The starting design is a 65-residue minibinder with three helices, set against a methylated-DNA-[protein]-cysteine S-methyltransferase DNA binding domain-containing protein from Eurotiales.

Target sequence: MPRTDEAEHWFNAVYEAIQEVPLGSVTTYGHIAALLGYPKRARQVGVCLKHLPSNRTNAADQDDEHDERGEIYHHFHDDNVPWQRVVNSKGTISHRGPGSAQRQADALRHEGVEVSQDAMGDYYIDMHRYGWFPRRLPSEEGETDSEGEGEGEDGELFV

Starting binder: PPPPTKEDLEYFLPLHFADWFAEHGPDGDLDEDPQYDYEFEAALKNPEFRREFAEQFEVYLERRQ

Folding the sequences together gives this model.
């Protein structure tokens, strides 16, 4: 992987945050970036999802025909990162390549999320019904820093 | 639903602009502060941005937790 250590940390942080989006909910690229403390990085979230490896590379070796050194391991992949739960603002699905928007729409439908399609073939999700916008990641809620007597008005839920 | 607070606005406005910029901005990663801030100021005057913000702010206020 031709990534710097800093870029690798960003990719991992993004994938971990997306893993916290609840089943049957969606959020936006900008919201993931904001949850990570870098609200200006919405496009950089999109880059991470564009480069998310397929788990089919990991699963294609059932017969073990590959050499021992050709093993490819991807900790984050399209089976364990719910990439489908990240959409544009207004609930639209990006067209990232042939068939990509339909694949995302189908993945969301399997979760019970309604996905509408307009006359132009664009996909829409009702963000009033399915939008997920917490101020903090669930993994960061309930942290108990009981030594934090002087935290004033900004609780752990504020950014 | 609870009324909007100043904190809700201060949180969601830059977040929605980040999504707007990602969707409408030039290709490539332009993360220079002056260019980003310039586009933000322009968006605040853009009728299309203002309409979308108002719509999505109502969604945020309903769905925030």
């Amino acid at each position: 992987m031709p990534r710097t250590d800093e870029a690798e940390h960003w990719f991992n942080a993004v994938y971990e945050a997306i893993q916290e989006v609840p089943l049957g909910s969606v959020t936006t690229y900008g919201h993931i970036a904001a949850l990570l403390g870098y609200p200006k990085r919405a496009r950089q979230v999109g880059v991470c999802l564009k480069h998310l490896p397929s788990n089919r590379t990991n699963a294609a070796d059932q017969d073990d025909e590959h050499d021992e050194r050709g093993e490819i391991y991807h900790h984050f992949h399209d089976d364990n990162v719910p990439w489908q739960r990240v959409v544009n603002s207004k609930g639209t699905i990006s067209h990232r390549g042939p068939g990509s928007a339909q694949r995302q729409a189908d993945a969301l439908r399997h979760e019970g999320v309604e996905v509408s399609q307009d006359a132009m073939g664009d996909y829409y999700i009702d963000m009033h019904r399915y939008g997920w916008f917490p101020r903090r990641l669930p993994s960061e809620e309930g942290e108990t820093d009981s030594e934090g007597e002087g935290e004033g008005e900004d609780g752990e839920l504020f950014v | 639903p609870p009324p909007p607070t100043k904190e809700d606005l201060e949180y969601f406005l830059p977040l929605h602009f980040a999504d707007w910029f990602a969707e409408h901005g030039p290709d490539g990663d332009l993360d220079e502060d002056p260019q980003y801030d310039y586009e933000f100021e322009a968006a605040l005057k853009n009728p299309e941005f203002r309409r979308e913000f108002a719509e999505q702010f109502e969604v945020y206020l309903e769905r925030r937790q």

All structures and binding changes here are computed predictions, not measurements.

The binder's first helix lays Tyr11 and Leu15 against target His31, while its Asp8 pairs with target Arg135 and its Asp19 hydrogen-bonds to target Thr28. The end of that helix and the following loop offer their backbone to target Arg43. The second helix meets target Lys40, and the third runs past target Lys90, His128 and Phe133. Each round compares a mutation with the incumbent, the best design so far.

## Round 1: Tyr11Phe

Predicted binding is improved by Tyr11Phe, which joins the incumbent. The ring still rests on target His31 and Arg135 and now reaches target Ala34, so removing the hydroxyl probably suits this partly nonpolar patch. Binder Ala18 also meets target Lys40, and binder Tyr60 meets target His31.

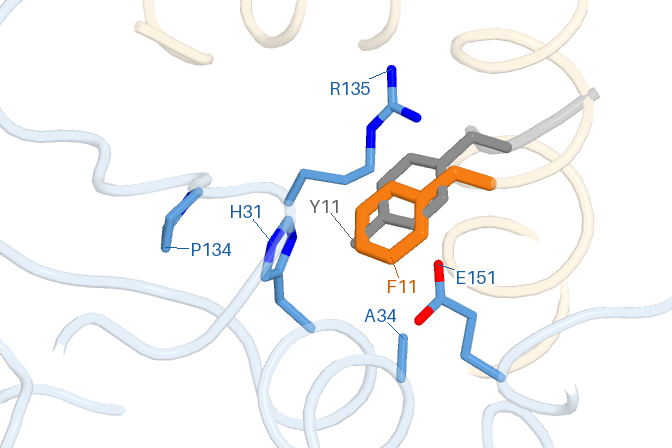
Tyr11Phe, with the old side chain gray, the new one orange, and target residues including His31, Ala34 and Arg135 blue. Only one of the repeated predictions is pictured each time, with dashes for its possible hydrogen bonds; the description keeps to bonds found in a majority of the models.

## Round 2: Arg64Tyr

Arg64Tyr is predicted to bind much more weakly. At the end of helix 3, arginine only grazes target Phe133 and Pro134, whereas tyrosine presses on target Phe133 and Arg135. Binder Gln56 leaves target Lys90 and binder Tyr60 leaves target His31, suggesting that the ring nudges the helix out of place.

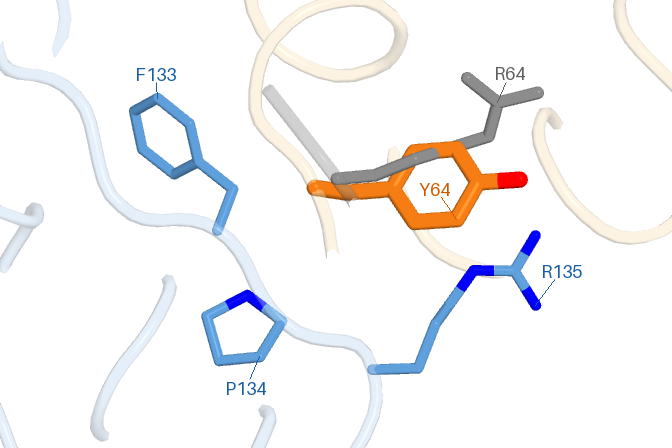
Arg64Tyr beside target Phe133, Pro134 and Arg135.

## Round 3: Ala18Phe

With Ala18Phe, predicted affinity decreases. This helix 1 position keeps its contact with target Lys40 and adds target Pro39, but binder Asp37 loses its salt bridge to that lysine. The bulky ring may crowd the charge pair apart.

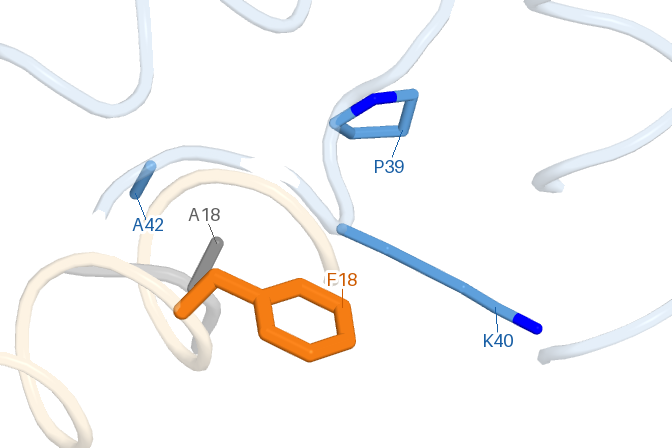
Ala18Phe with target Pro39, Lys40 and Ala42.

## Round 4: Glu7Tyr

Glu7Tyr greatly reduces predicted binding. The helix 1 glutamate only skims target Arg135, and the mutant cannot be placed reliably on the target. Negative charge near the arginine may help, but so slight a contact does not explain the drop.

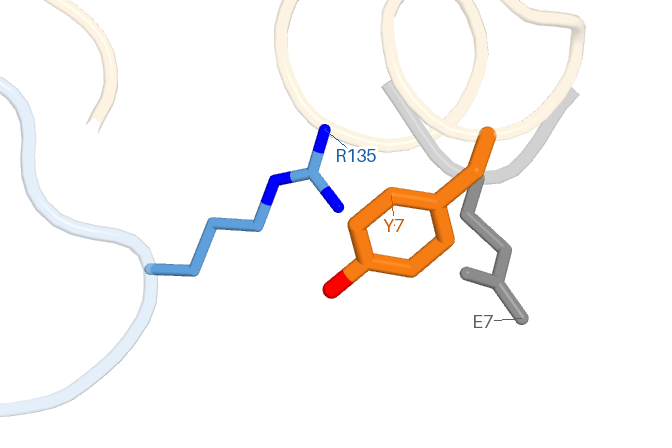
Glu7Tyr near target Arg135.

## Round 5: Arg50Gly

Predicted binding is weaker with Arg50Gly. Neither residue holds a lasting contact with the target, though binder Arg63 stops packing against target Gly131. Glycine favors helices poorly, so a looser helix 3 is a plausible cause.

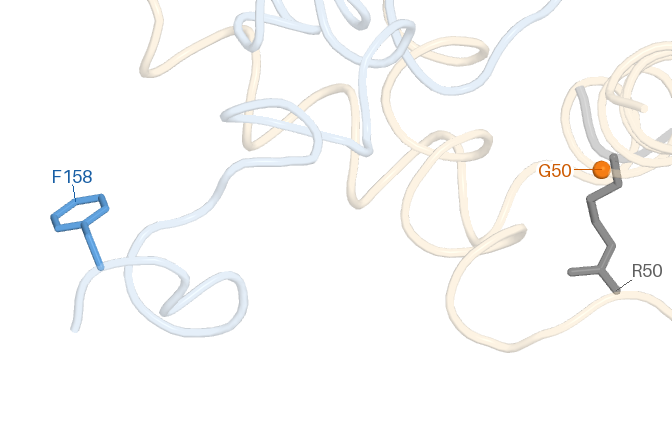
Arg50Gly with target Phe158.

## Round 6: Val59Ser

Val59Ser leaves predicted binding essentially unchanged, and valine stays. Either side chain sits against target Met127 and His128, so this helix 3 site seems to tolerate a small polar group. Nearby changes may cancel out: binder Arg63, for example, trades packing against target Phe133 for a backbone hydrogen bond to it.

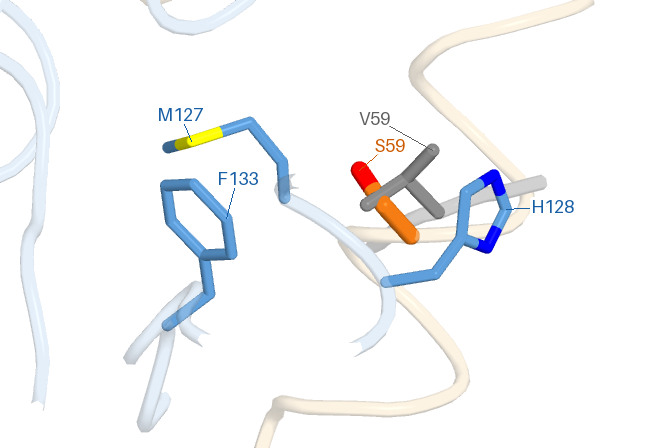
Val59Ser beside target Met127, His128 and Phe133.

## Round 7: Phe11His

Predicted affinity decreases sharply with Phe11His. Phenylalanine nestles among target His31, Ala34 and Arg135, while the histidine variant has no trustworthy placement. Since tyrosine also trails phenylalanine, the site appears to prefer a ring without polar atoms.

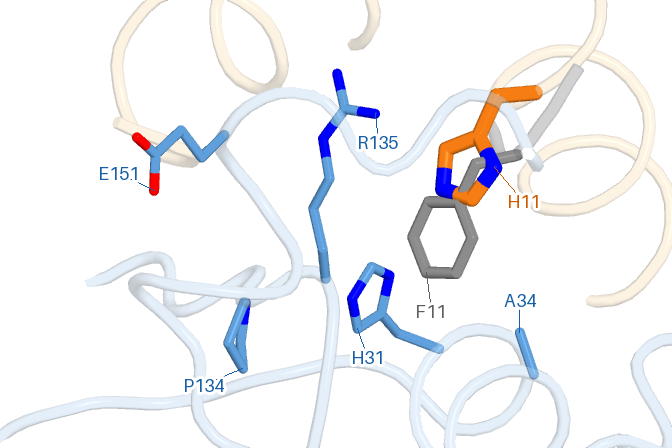
Phe11His among target His31, Ala34, Pro134 and Arg135.

## Round 8: Tyr60Gln

Tyr60Gln makes predicted binding much weaker. From helix 3, tyrosine touches target His31 and Phe133 and hydrogen-bonds to target Arg135, while glutamine keeps only the Phe133 contact. Hydrogen bonds from binder Glu23 and Gly28 also drop out, so the broad ring may help seat the whole binder.

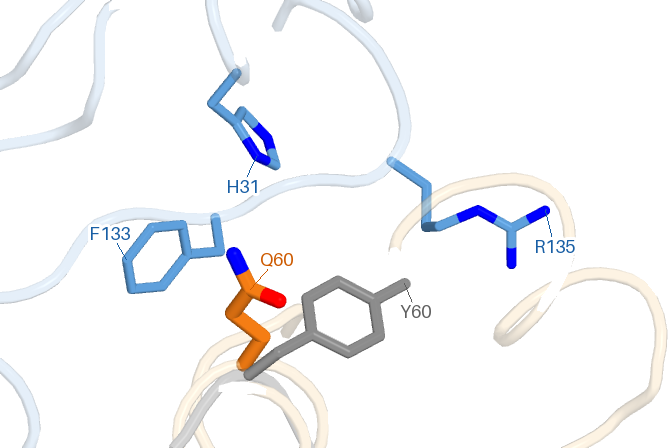
Tyr60Gln with target His31, Phe133 and Arg135.

## Round 9: His16Thr

The His16Thr variant is predicted to bind far more weakly. Histidine merely brushes target Ser89, and the mutant's position on the target is uncertain, so contacts offer little explanation. Beta-branched threonine may destabilize helix 1.

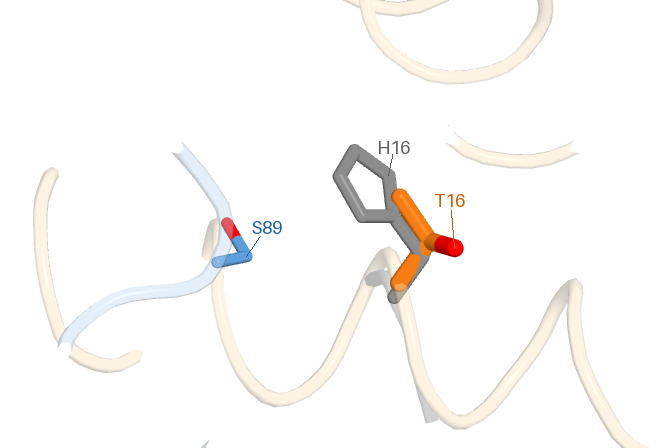
His16Thr near target Ser89.

## Round 10: Asp29Glu

Predicted binding is about the same with Asp29Glu, which is not kept. The loop aspartate has no persistent target partner, and the longer glutamate just reaches target Arg43, while binder Gly28 loses its backbone hydrogen bond to that arginine. Extending the same charge apparently brings no net benefit.

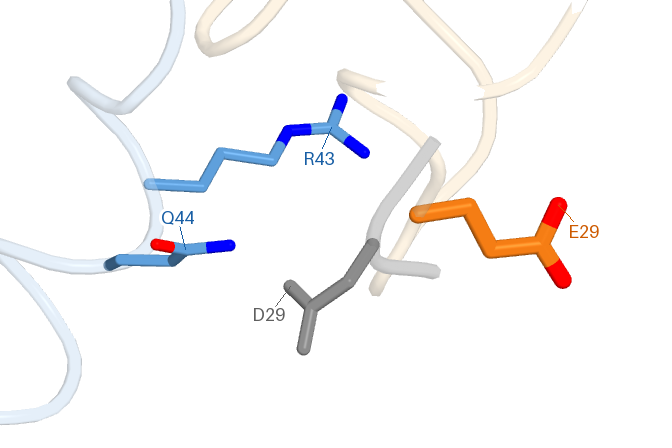
Asp29Glu beside target Arg43 and Gln44.

## Round 11: Glu23Leu

Glu23Leu barely alters predicted affinity, so the incumbent stands. At the end of helix 1, leucine preserves packing against target Asn88 but cannot make glutamate's hydrogen bonds to target Ser89. Those bonds may be dispensable, or offset by a new one between binder Asp29 and target Gln44.

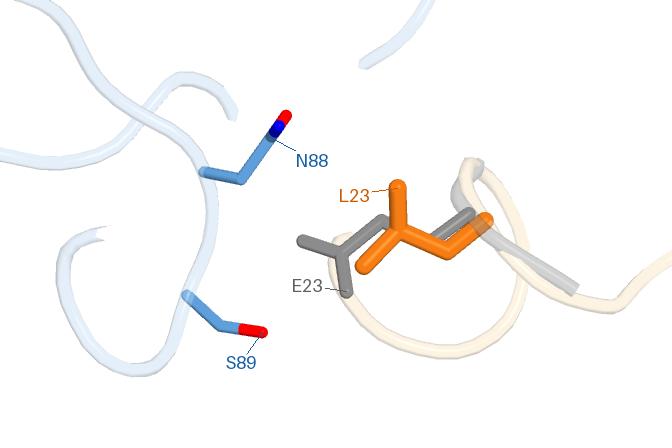
Glu23Leu with target Asn88 and Ser89.

## Round 12: Leu15Ala

Leu15Ala is predicted to bind more tightly and is carried forward with Phe11. Leucine lies against target Gly30, His31 and Ala34, which alanine hardly reaches. Binder Phe11 now meets target Leu35, and binder Phe12 meets target His31 and Arg135, although the Ala18 and Tyr60 contacts from round 1 lapse. Removing the branched side chain may let helix 1 settle more comfortably.

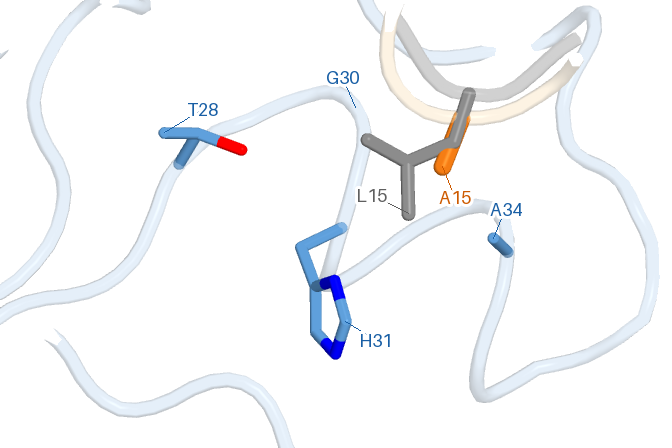
Leu15Ala facing target Thr28, Gly30, His31 and Ala34.

## Round 13: Asp19Leu

Predicted binding is greatly reduced by Asp19Leu. The helix 1 aspartate hydrogen-bonds to target Thr28 and the backbone of target Gly30. Leucine fills the same space without those bonds. This is the start of a target helix, where exposed backbone NH groups favor a carboxylate, and covering them with hydrocarbon is probably costly.

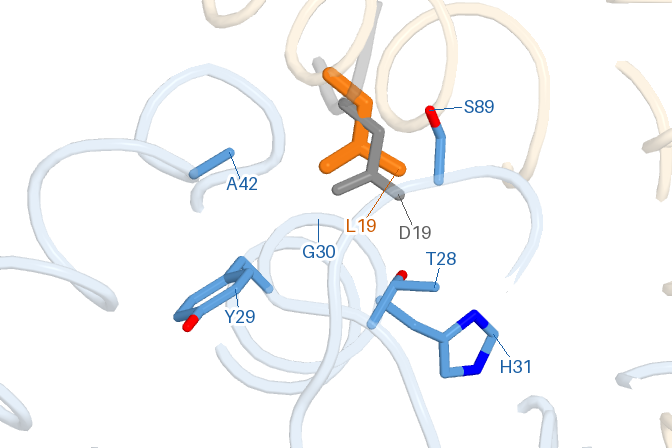
Asp19Leu among target Thr28, Tyr29, Gly30 and Ser89.

## Round 14: Asp31Pro

With Asp31Pro, predicted binding is effectively unchanged, and aspartate is retained. Proline gives up this loop position's hydrogen bond and packing with target Gln44. Binder Asp29 takes over both, which may compensate, even though the salt bridge from binder Asp37 to target Lys40 also goes.

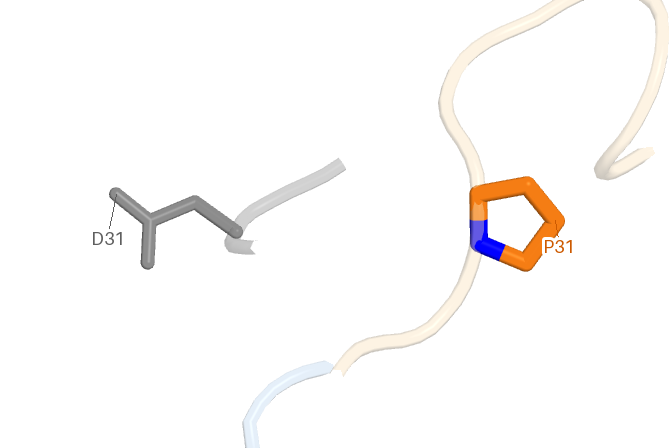
Asp31Pro, with the old binder laid onto the new pose and no target residue close enough to draw.

## Round 15: Arg63Gln

Arg63Gln decreases predicted affinity. Near the end of helix 3, arginine hydrogen-bonds to the backbone of target Arg129, Gly131 and Phe133. Glutamine loses the Arg129 bond and shifts its packing to target Trp132, and binder Asp8 loses its salt bridge with target Arg135. Arginine's reach and charge likely suit the carbonyls at the end of this target helix.

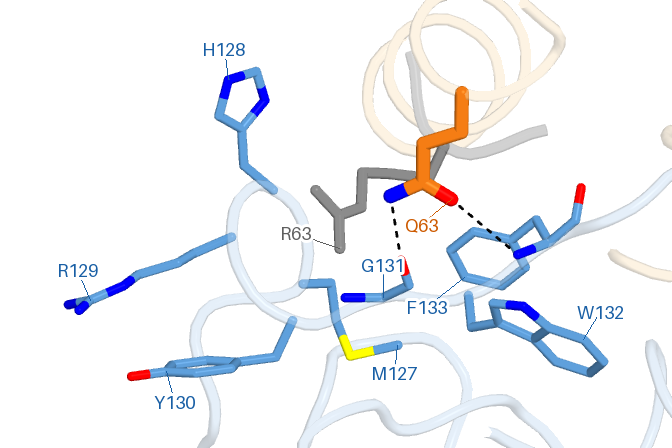
Arg63Gln along target residues Met127 through Phe133.

## Round 16: Tyr60Glu

Predicted binding is far weaker with Tyr60Glu. Both side chains touch target Phe133, and the only contact lost is binder Asp31 packing against target Gln44, which hardly explains the result. Taken with Tyr60Gln, it suggests that a flexible polar chain cannot replace the aromatic surface.

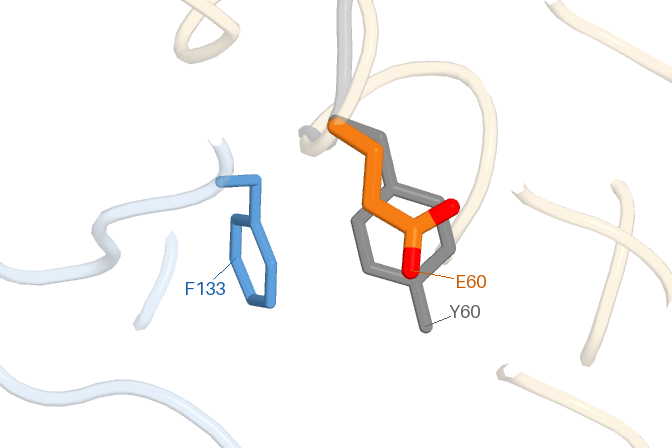
Tyr60Glu beside target Phe133.

## Round 17: Asp29Val

Predicted affinity increases with Asp29Val, and it enters the incumbent. Aspartate skims target Gln44 and valine skims target Arg43, so the effect is probably indirect. Binder Phe21, Asp31 and Tyr60 gain packing against target Arg43, Lys40 and His31 respectively, while binder Phe12 and Ala22 lose some. Since glutamate made little difference here, removing the charge or restricting the loop may be what helps.

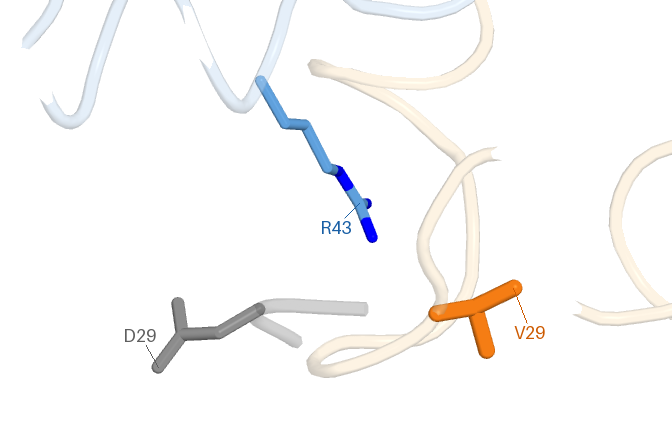
Asp29Val near target Arg43, with the old binder laid onto the new pose.

## Round 18: Ala15Gln

Ala15Gln leaves predicted binding roughly unchanged, so alanine remains. Glutamine restores packing against target Gly30, His31 and Ala34 and hydrogen-bonds to the histidine, which binder Tyr60 no longer touches. Size alone therefore seems not to be leucine's drawback: a longer chain may be acceptable when it offers a polar partner.

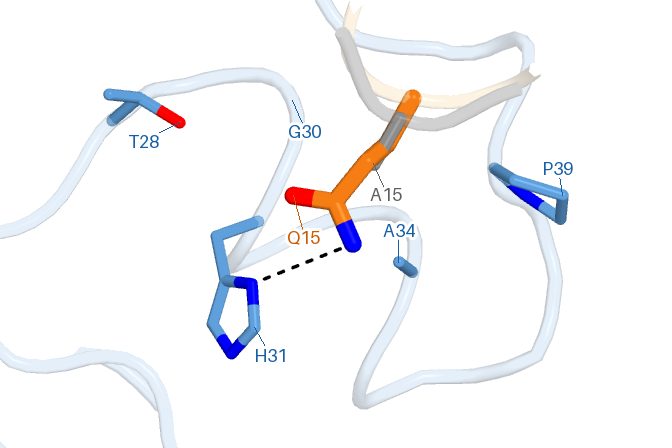
Ala15Gln facing target Gly30, His31, Ala34 and Pro39.

## The resulting design

The best design overall is Tyr11Phe/Leu15Ala/Asp29Val, whose predicted binding is much stronger than the start's and whose interface is modelled with confidence.

Final binder: PPPPTKEDLEFFLPAHFADWFAEHGPDGVLDEDPQYDYEFEAALKNPEFRREFAEQFEVYLERRQ

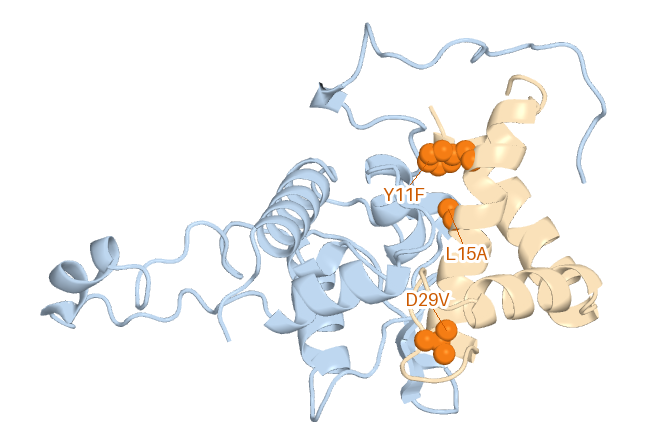
The whole final complex, with the target pale blue, the binder pale orange and the Tyr11Phe/Leu15Ala/Asp29Val side chains as orange spheres.

The predictions favor aromatic anchors on the binder: a nonpolar Phe11 against target His31, Ala34, Leu35 and Arg135, and Tyr60 against target Phe133. They also favor charged side chains at the ends of target helices, with Asp19 bonding to target Thr28 and Gly30, and Arg63 to the backbone of target Arg129 and Gly131. Around these, binder Asp8, Asp31, Asp37 and Glu52 pair with target Arg135, Arg41, Lys40 and Lys90 respectively, while the binder's backbone holds target Arg43.

Binder position 15 does best with alanine or glutamine, and position 29 with valine over an acid, while positions 23, 31 and 59 tolerate the substitutions tried. The predictions argue against polar replacements for the aromatic anchors, leucine at 19, glutamine at 63 and large rings at 18 or 64. They also favor keeping binder Glu7, His16 and Arg50, despite how little these touch the target.